Client: My target is a bacterial protein with a cyclic nucleotide-binding domain: MNFIWSNIFRDKKDAEDNTLELLRKVPIFAELKKRELSEFQRISHSRSYEKSETIFWEGEPGVGMYIIQSGRVQITQKCDEHSTGNILAELKNGDFFGELALLDDSPRSACAIAAEPTKVIGIFRPDLLSLFDRKPHLAISVLFKLADMIGNRLKATNQELKKLQEKLNTGKTS

My starting binder is a nanobody, numbered sequentially along its chain: QVQLVESGGGLVQAEGSLRLSCLVSGDVSNLYNMGWYRQAPGKQREFVARIYYGGRKSYADSVRGRFTISKDNSKKTLYLQMGSLQPEDTAVYYCRLGEFRDYWGQGTQVTVSS

Modelled complex:
């Protein structure tokens, strides 16, 4: 099977689409053993999206998470049938999105749109929960890493808040 | 087991219209997260239109305003109404179902003569 990207002759490692290797690069899975990664591989599904295809809309049910194997995904808000909305982030190979499905099935907080032909690995929330029920030690490892990621985001947000507060103090000039 | 069967393709002159149907069989209670894709000879498959969980629809820029996707849950059928057809619309059209479980039909040929 031949995959052709925008740079069509970039070496794709010639059809070694190794889900395990992709999963190892995702931070919440990075410290899992090979057997544990194989459990995720068994519940993962490959899916492709074409250029301009919306993967999910803001407000839709959070049914699972995605890991980008190849391509580019824009995360946007206030999107509708006539507008892509405001671009919040642009994600590429190895990035992931929709990961809040690990917590609950709350509505999607943003739209995800394929900016070019994109291939993903999808993990469906019910399959993930079933795996966690069977392997609670695995669940603890993944959730601990997710908590670490949330903590790092909180630290980054606090730094931005401090930076904005400093700008406000300078703008007040005494 | 889920199967998708497309129909309604054929030969049509430019500026003509066609309506494609995709009959879904199997244990499917809802026709959301379904779409139409097409592949012209020698080209990569491209997205055409999709219906999402909330009932929202999206279209490729090349077909926006000319094509309309719709569904009938009681008949388990997805539709693509194609208007103002041009020779560039010539392709095999495929129906697709699912977000993670990925089901495809066999395709139906649409040929638009100039």
């Amino acid at each position: 099977m031949n995959f052709i990207w925008s740079n069509i002759f970039r070496d794709k490692k010639d059809a070694e689409d190794n889900t395990l290797e992709l999963l190892r690069k995702v931070p919440i899975f990075a410290e899992l053993k090979k057997r544990e990664l194989s459990e995720f591989q068994r519940i993962s599904h490959s899916r492709s999206y074409e250029k301009s295809e919306t993967i999910f809309w803001e407000g839709e049910p959070g049914v699972g998470m995605y890991i980008i194997q190849s391509g580019r995904v824009q995360i946007t808000q206030k999107c509708d049938e006539h507008s892509t909305g405001n671009i919040l982030a642009e994600l590429k190979n190895g990035d992931f999105f929709g990961e809040l499905a690990l917590l609950d099935d709350s509505p999607r907080s943003a739209c995800a749109i394929a900016a070019e032909p994109t291939k993903v690995i999808g993990i469906f929330r019910p399959d993930l929960l079933s795996l966690f029920d069977r392997k609670p030690h695995l669940a603890i490892s993944v959730l601990f890493k997710l908590a670490d990621m949330i903590g790092n985001r909180l630290k980054a947000t606090n730094q931005e808040l401090k930076k904005l507060q400093e700008k406000l103090n300078t703008g007040k000039t005494s | 087991q889920v199967q998708l069967v497309e129909s309604g393709g054929g030969l049509v002159q430019a500026e003509g219209s066609l309506r494609l149907s995709c009959l879904v069989s199997g244990d499917v209670s809802n026709l959301y997260n379904m779409g139409w894709y097409r592949q012209a000879p020698g080209k990569q498959r491209e997205f055409v239109a999709r219906i999402y969980y909330g009932g929202r629809k999206s279209y490729a820029d090349s077909v926006r305003g000319r094509f309309t996707i719709s569904k009938d849950n009681s008949k388990k059928t997805l539709y693509l109404q194609m208007g103002s057809l041009q020779p560039e619309d010539t392709a095999v059209y495929y129906c697709r179902l699912g977000e993670f479980r990925d089901y495809w039909g066999q395709g139906t040929q649409v040929t638009v003569s100039s």

Where does it sit?

Consultant: On target strands and loops around R47, E53, W57 and E60, beside a largely nonpolar patch at V63, Y66 and F124. All structures and outcomes here are computed, not measured.

Client: Y53->K with E99->M: good idea or bad idea for binding?

Consultant: Bad idea; predicted binding drops sharply. Y53 in CDR2 rests on target P61, while E99 in CDR3 hydrogen-bonds to target Y66. Lysine lacks the flat ring and methionine cannot make that bond. Either loss may matter, but the mutant has no reliable pose to inspect.

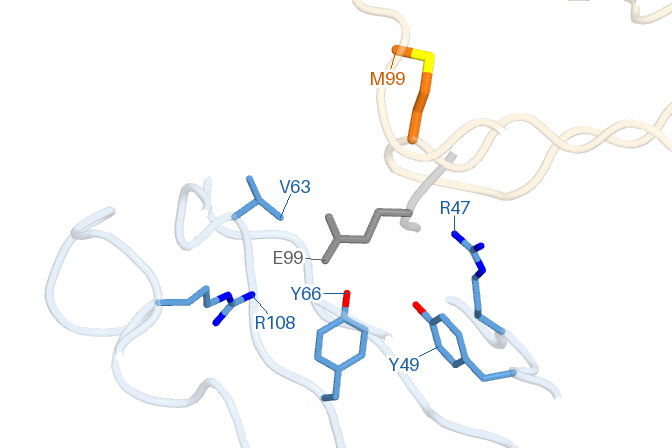
E99->M laid onto the earlier pose near target R47, V63 and Y66, with the old side chain gray, the new orange and target residues blue. Throughout, dashed lines are the polar contacts of just the one model drawn; a bond that most other predictions lack is treated as absent in the text.

Client: Tell me if R50->Y with D102->N compromises binding.

Consultant: Yes, severely, in the prediction. R50 in CDR2 forms a salt bridge with target E53 and bonds to the target backbone at T54 and I55. D102 in CDR3 only grazes the target. No dependable complex emerges, and I suspect the lost positive charge.

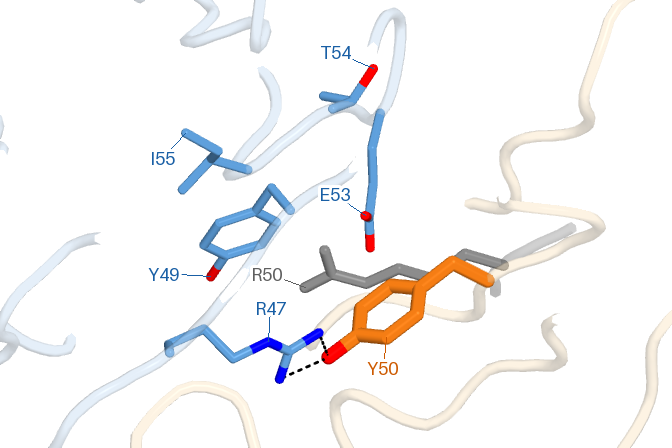
R50->Y near target E53, T54 and I55.

Client: Would ordering G98->A with E99->D give me a better binder than I have now?

Consultant: No, a much worse one is expected, with no settled pose. Both CDR3 residues bond to target R47 through their backbones. An added methyl and a shorter acid might disturb that fit, though I cannot separate their effects.

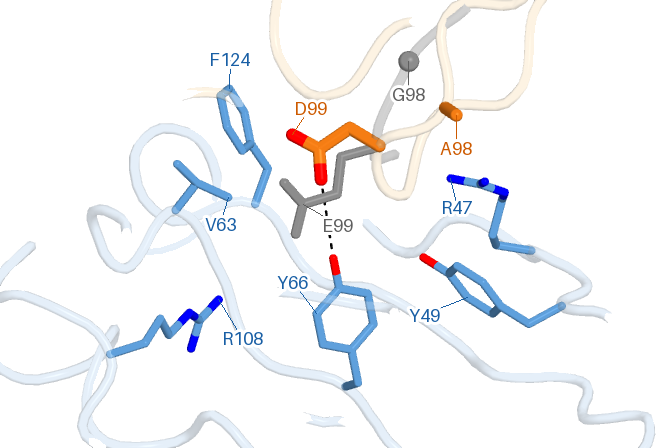
G98->A and E99->D near target R47, Y66 and F124.

Client: What does R50->V with R96->L do to the strength of the complex?

Consultant: It weakens the modelled complex greatly, leaving its placement uncertain. R96 in CDR3 bonds to the backbone of target S48. Both arginines lie near the like-charged target R47, but any relief from repulsion seems outweighed by losing their hydrogen bonds and the bridge to target E53.

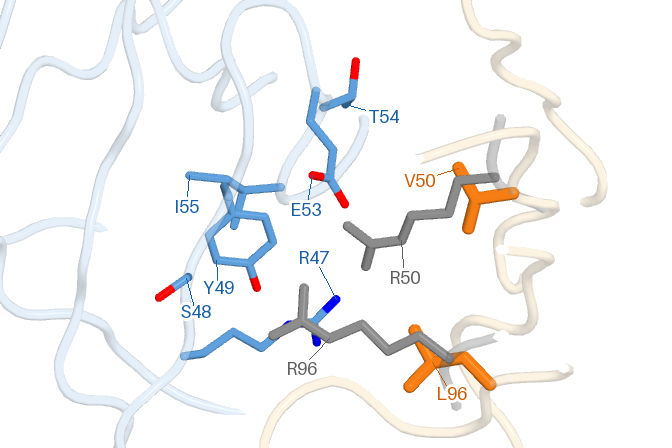
R50->V and R96->L near target R47, S48 and E53.

Client: Does the R50->K, F100->I mutant bind less or more avidly than the running best?

Consultant: Far more avidly, by prediction, so both changes carry forward. K50 keeps the bridge to target E53 while giving up arginine's bonds to the backbone. I100 in CDR3 retains most of phenylalanine's packing, including target V63, Y66 and F124, and binder R101 now reaches F124 too. Smaller side chains of the same character may seat better, though neither earns the credit alone.

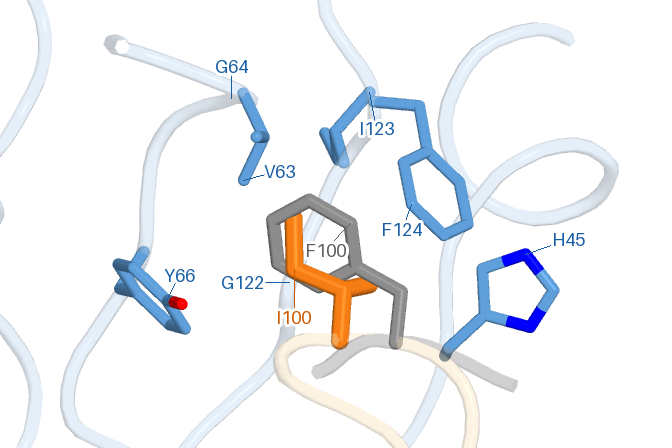
F100->I near target V63, Y66 and F124.

Client: Is binding impaired by Y52->N, S58->N and E99->P together?

Consultant: Not at all; predicted binding is enhanced, and this becomes the running best. In CDR2, N52 exchanges tyrosine's bond to the target T54 backbone for one to target E60. N58 bonds to target S52 and T54, where serine only brushed W57. P99 gives up target Y66 and a salt bridge with R108, but keeps its backbone bond to R47 and packs against F124. Proline may stiffen the loop, although the pose also shifts, which blurs the cause.

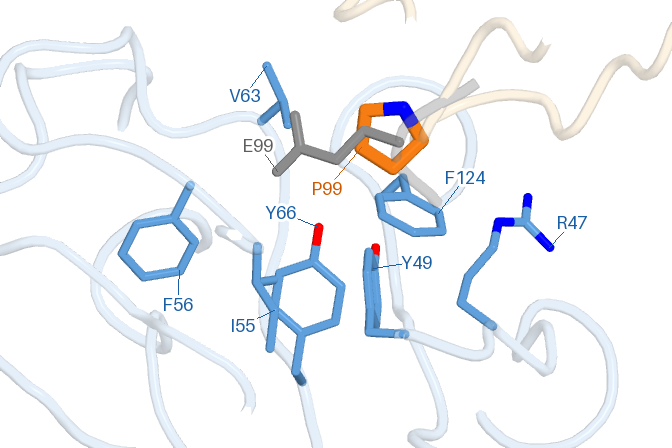
E99->P near target R47, Y66 and F124.

Client: I51->W with N52->R: good idea or bad idea?

Consultant: Bad idea; computed binding falls steeply and no convincing pose remains. I51 in CDR2 hardly meets target W57, and this position usually faces the nanobody's core, where tryptophan could be too large. Arginine might suit target E60 in charge, yet fit poorly where N52 bonds to it.

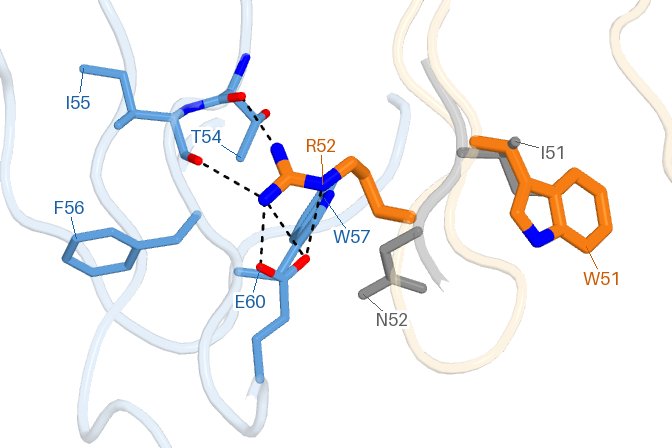
I51->W and N52->R near target W57 and E60.

Client: Tell me if N58->S with Y59->F compromises binding.

Consultant: It doesn't; it strengthens predicted binding, and we keep both. The restored S58 holds just its bond to target T54, so asparagine's extra contacts look dispensable. F59 in CDR2 lies against target E81, as tyrosine did. Framework R45 gains a bond to target S48 and a salt bridge with E50, which may explain more than the local contacts do.

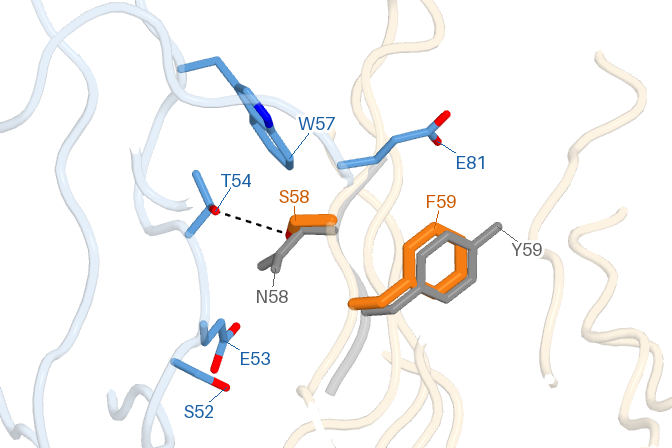
N58->S and Y59->F near target T54, W57 and E81.

Client: Would ordering F59->Y with D102->Y give me a better binder?

Consultant: No, a far worse one, going by the model. Y102 adds a hydrogen bond to target R47, but removes a negative charge beside it. Y59 only skims target E81, and framework Y37 loses its packing on target E50 and E53. The new bond apparently cannot offset those losses.

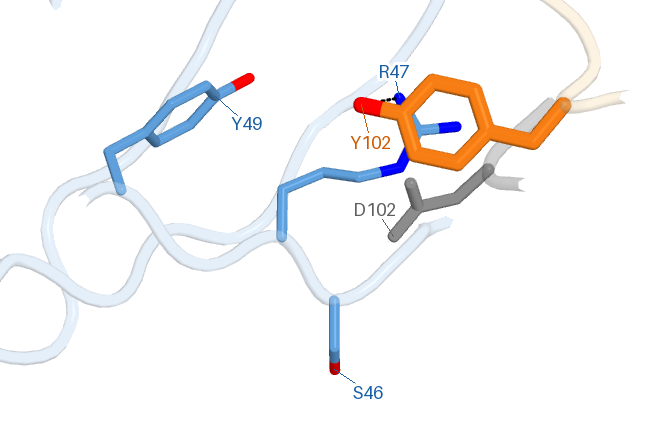
D102->Y near target S46, R47 and Y49.

Client: What does S58->K with D102->Q do to the complex?

Consultant: It is predicted to weaken it drastically, with no trustworthy pose. A long lysine replaces the serine bonded to target T54, and binder position 102 again loses its charge beside target R47. Either could be responsible.

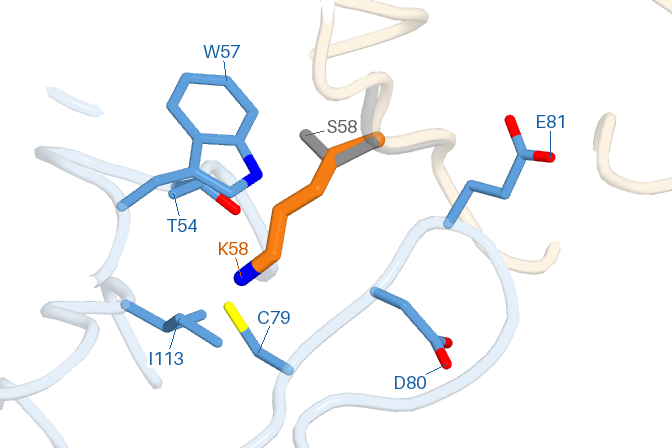
S58->K laid onto the earlier pose near target T54, W57 and E81.

Client: Does the mutant with K50->R, N52->Y and R101->G bind less or more avidly?

Consultant: Much less avidly, as modelled, and its position is unresolved. K50 and N52 now flank target W57 while bonding to E53 and E60, respectively. Their larger predecessors may no longer fit the shifted pose. R101 has little target contact, but glycine could loosen CDR3.

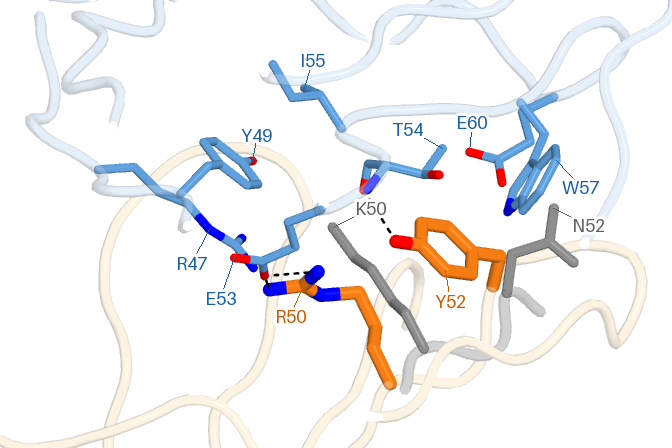
K50->R and N52->Y near target E53, W57 and E60.

Client: Is binding impaired by Y53->H with R101->Y?

Consultant: No, predicted binding is about preserved, and the running best stays. H53 loses tyrosine's packing on target E60 and P61, while Y101 grazes target R47 just as arginine did. Both positions seem to have some latitude.

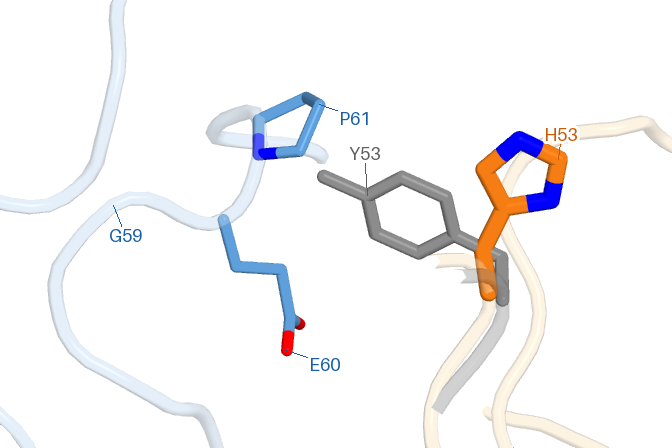
Y53->H near target G59, E60 and P61.

Client: I51->L with R56->I: good idea or bad idea?

Consultant: Bad idea; expected binding drops a long way. R56 in CDR2 lies on target W57 and bonds to the target backbone at E58 and C79. Isoleucine packs against W57 and D80 but cannot donate those bonds, which may be the cost. L51 has no lasting target contact, and binder R45 also loses its links to target S48 and E50.

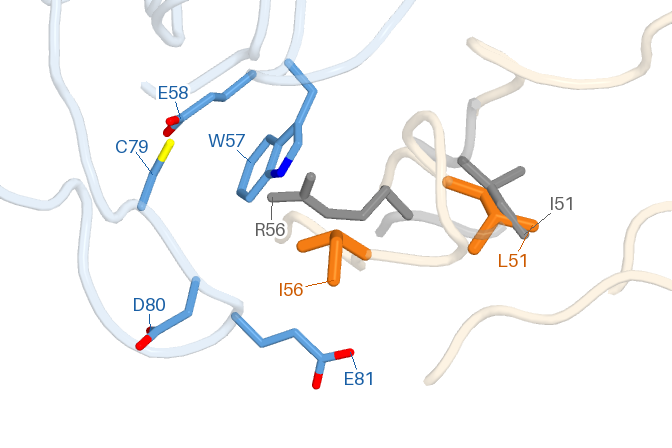
I51->L and R56->I near target W57, E58 and C79.

Client: Tell me if K50->R with R56->S compromises binding.

Consultant: Yes, heavily; the prediction finds no secure pose. Serine is probably too short to replace R56's bonds to the target backbone. R50 keeps the charge facing target E53, but its broader tip may crowd target W57.

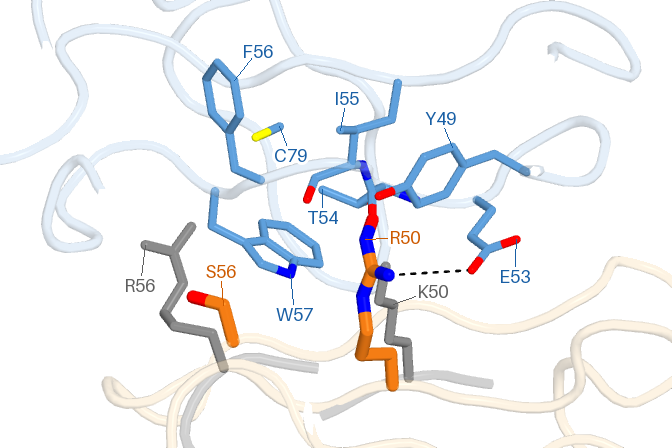
K50->R and R56->S near target E53, W57 and C79.

Client: Would ordering N33->S, K50->L and F59->Y together give me a better binder?

Consultant: No, a worse one is predicted. L50 packs against target T54 and W57 but forfeits the bridge to E53 and the bond to T54's backbone, my likeliest explanation. S33 in CDR1 stays marginal, like asparagine, and Y59 still rests on target E81.

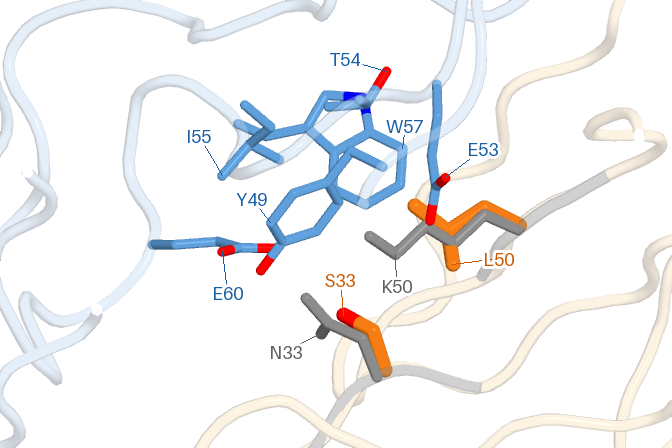
N33->S and K50->L near target E53, T54 and W57.

Client: What do L31->S, N33->H and I100->R do to the strength of the complex?

Consultant: Nothing notable in the model, so they are not kept. In CDR1, S31 loses leucine's packing on target P61 and V63, while H33 gains packing on target F56 and W57 and a bond to E60. R100 gives up target V63, keeps F124 and P126, and forms a salt bridge with D127. Gains and losses may cancel.

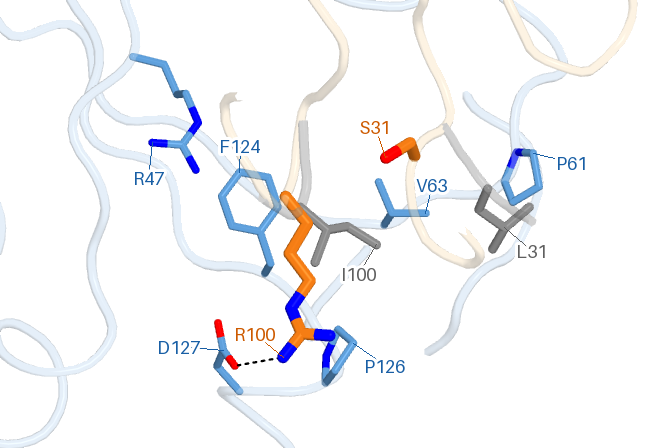
L31->S and I100->R near target P61, V63 and D127.

Client: Which design comes out best overall?

Consultant: The one carrying R50->K, Y52->N, Y59->F, E99->P and F100->I, with a confidently modelled interface and far better predicted binding than the start: QVQLVESGGGLVQAEGSLRLSCLVSGDVSNLYNMGWYRQAPGKQREFVAKINYGGRKSFADSVRGRFTISKDNSKKTLYLQMGSLQPEDTAVYYCRLGPIRDYWGQGTQVTVSS

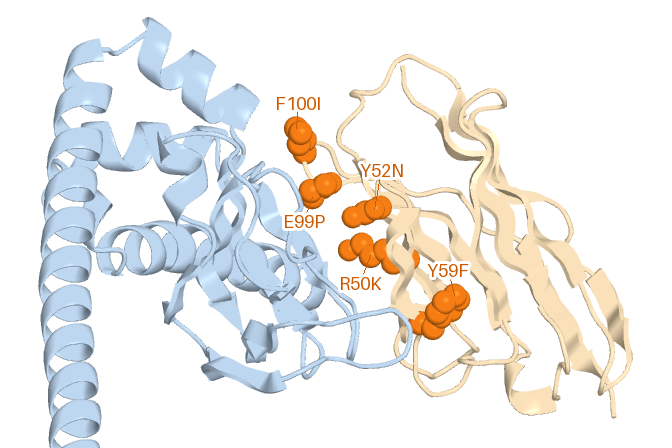
The whole final complex, target pale blue and binder pale orange, with side chains that differ from the start as orange spheres.

Client: So what does this target want from a binder?

Consultant: The predictions favor positive charges facing its acidic loop: binder K50 and R96 at target E53, and R45 at target E50, with framework Y37 and F47 packed alongside. Around target W57, they favor a compact polar N52 bonding to E60, a small S58 bonding to T54, and a long R56 reaching the target backbone, with F59 against target E81. In CDR3, P99 and I100 hold target R47 through their backbones and cover target F124. Binder positions 31, 33, 53, 100 and 101 tolerate the combinations that leave predicted binding level.

They disfavor uncharged residues at binder position 50, a return to arginine there, shortening R56, bulk at 51 and 52, and removing the acid at 102. Every mutant combines changes, so each single-position preference remains an inference.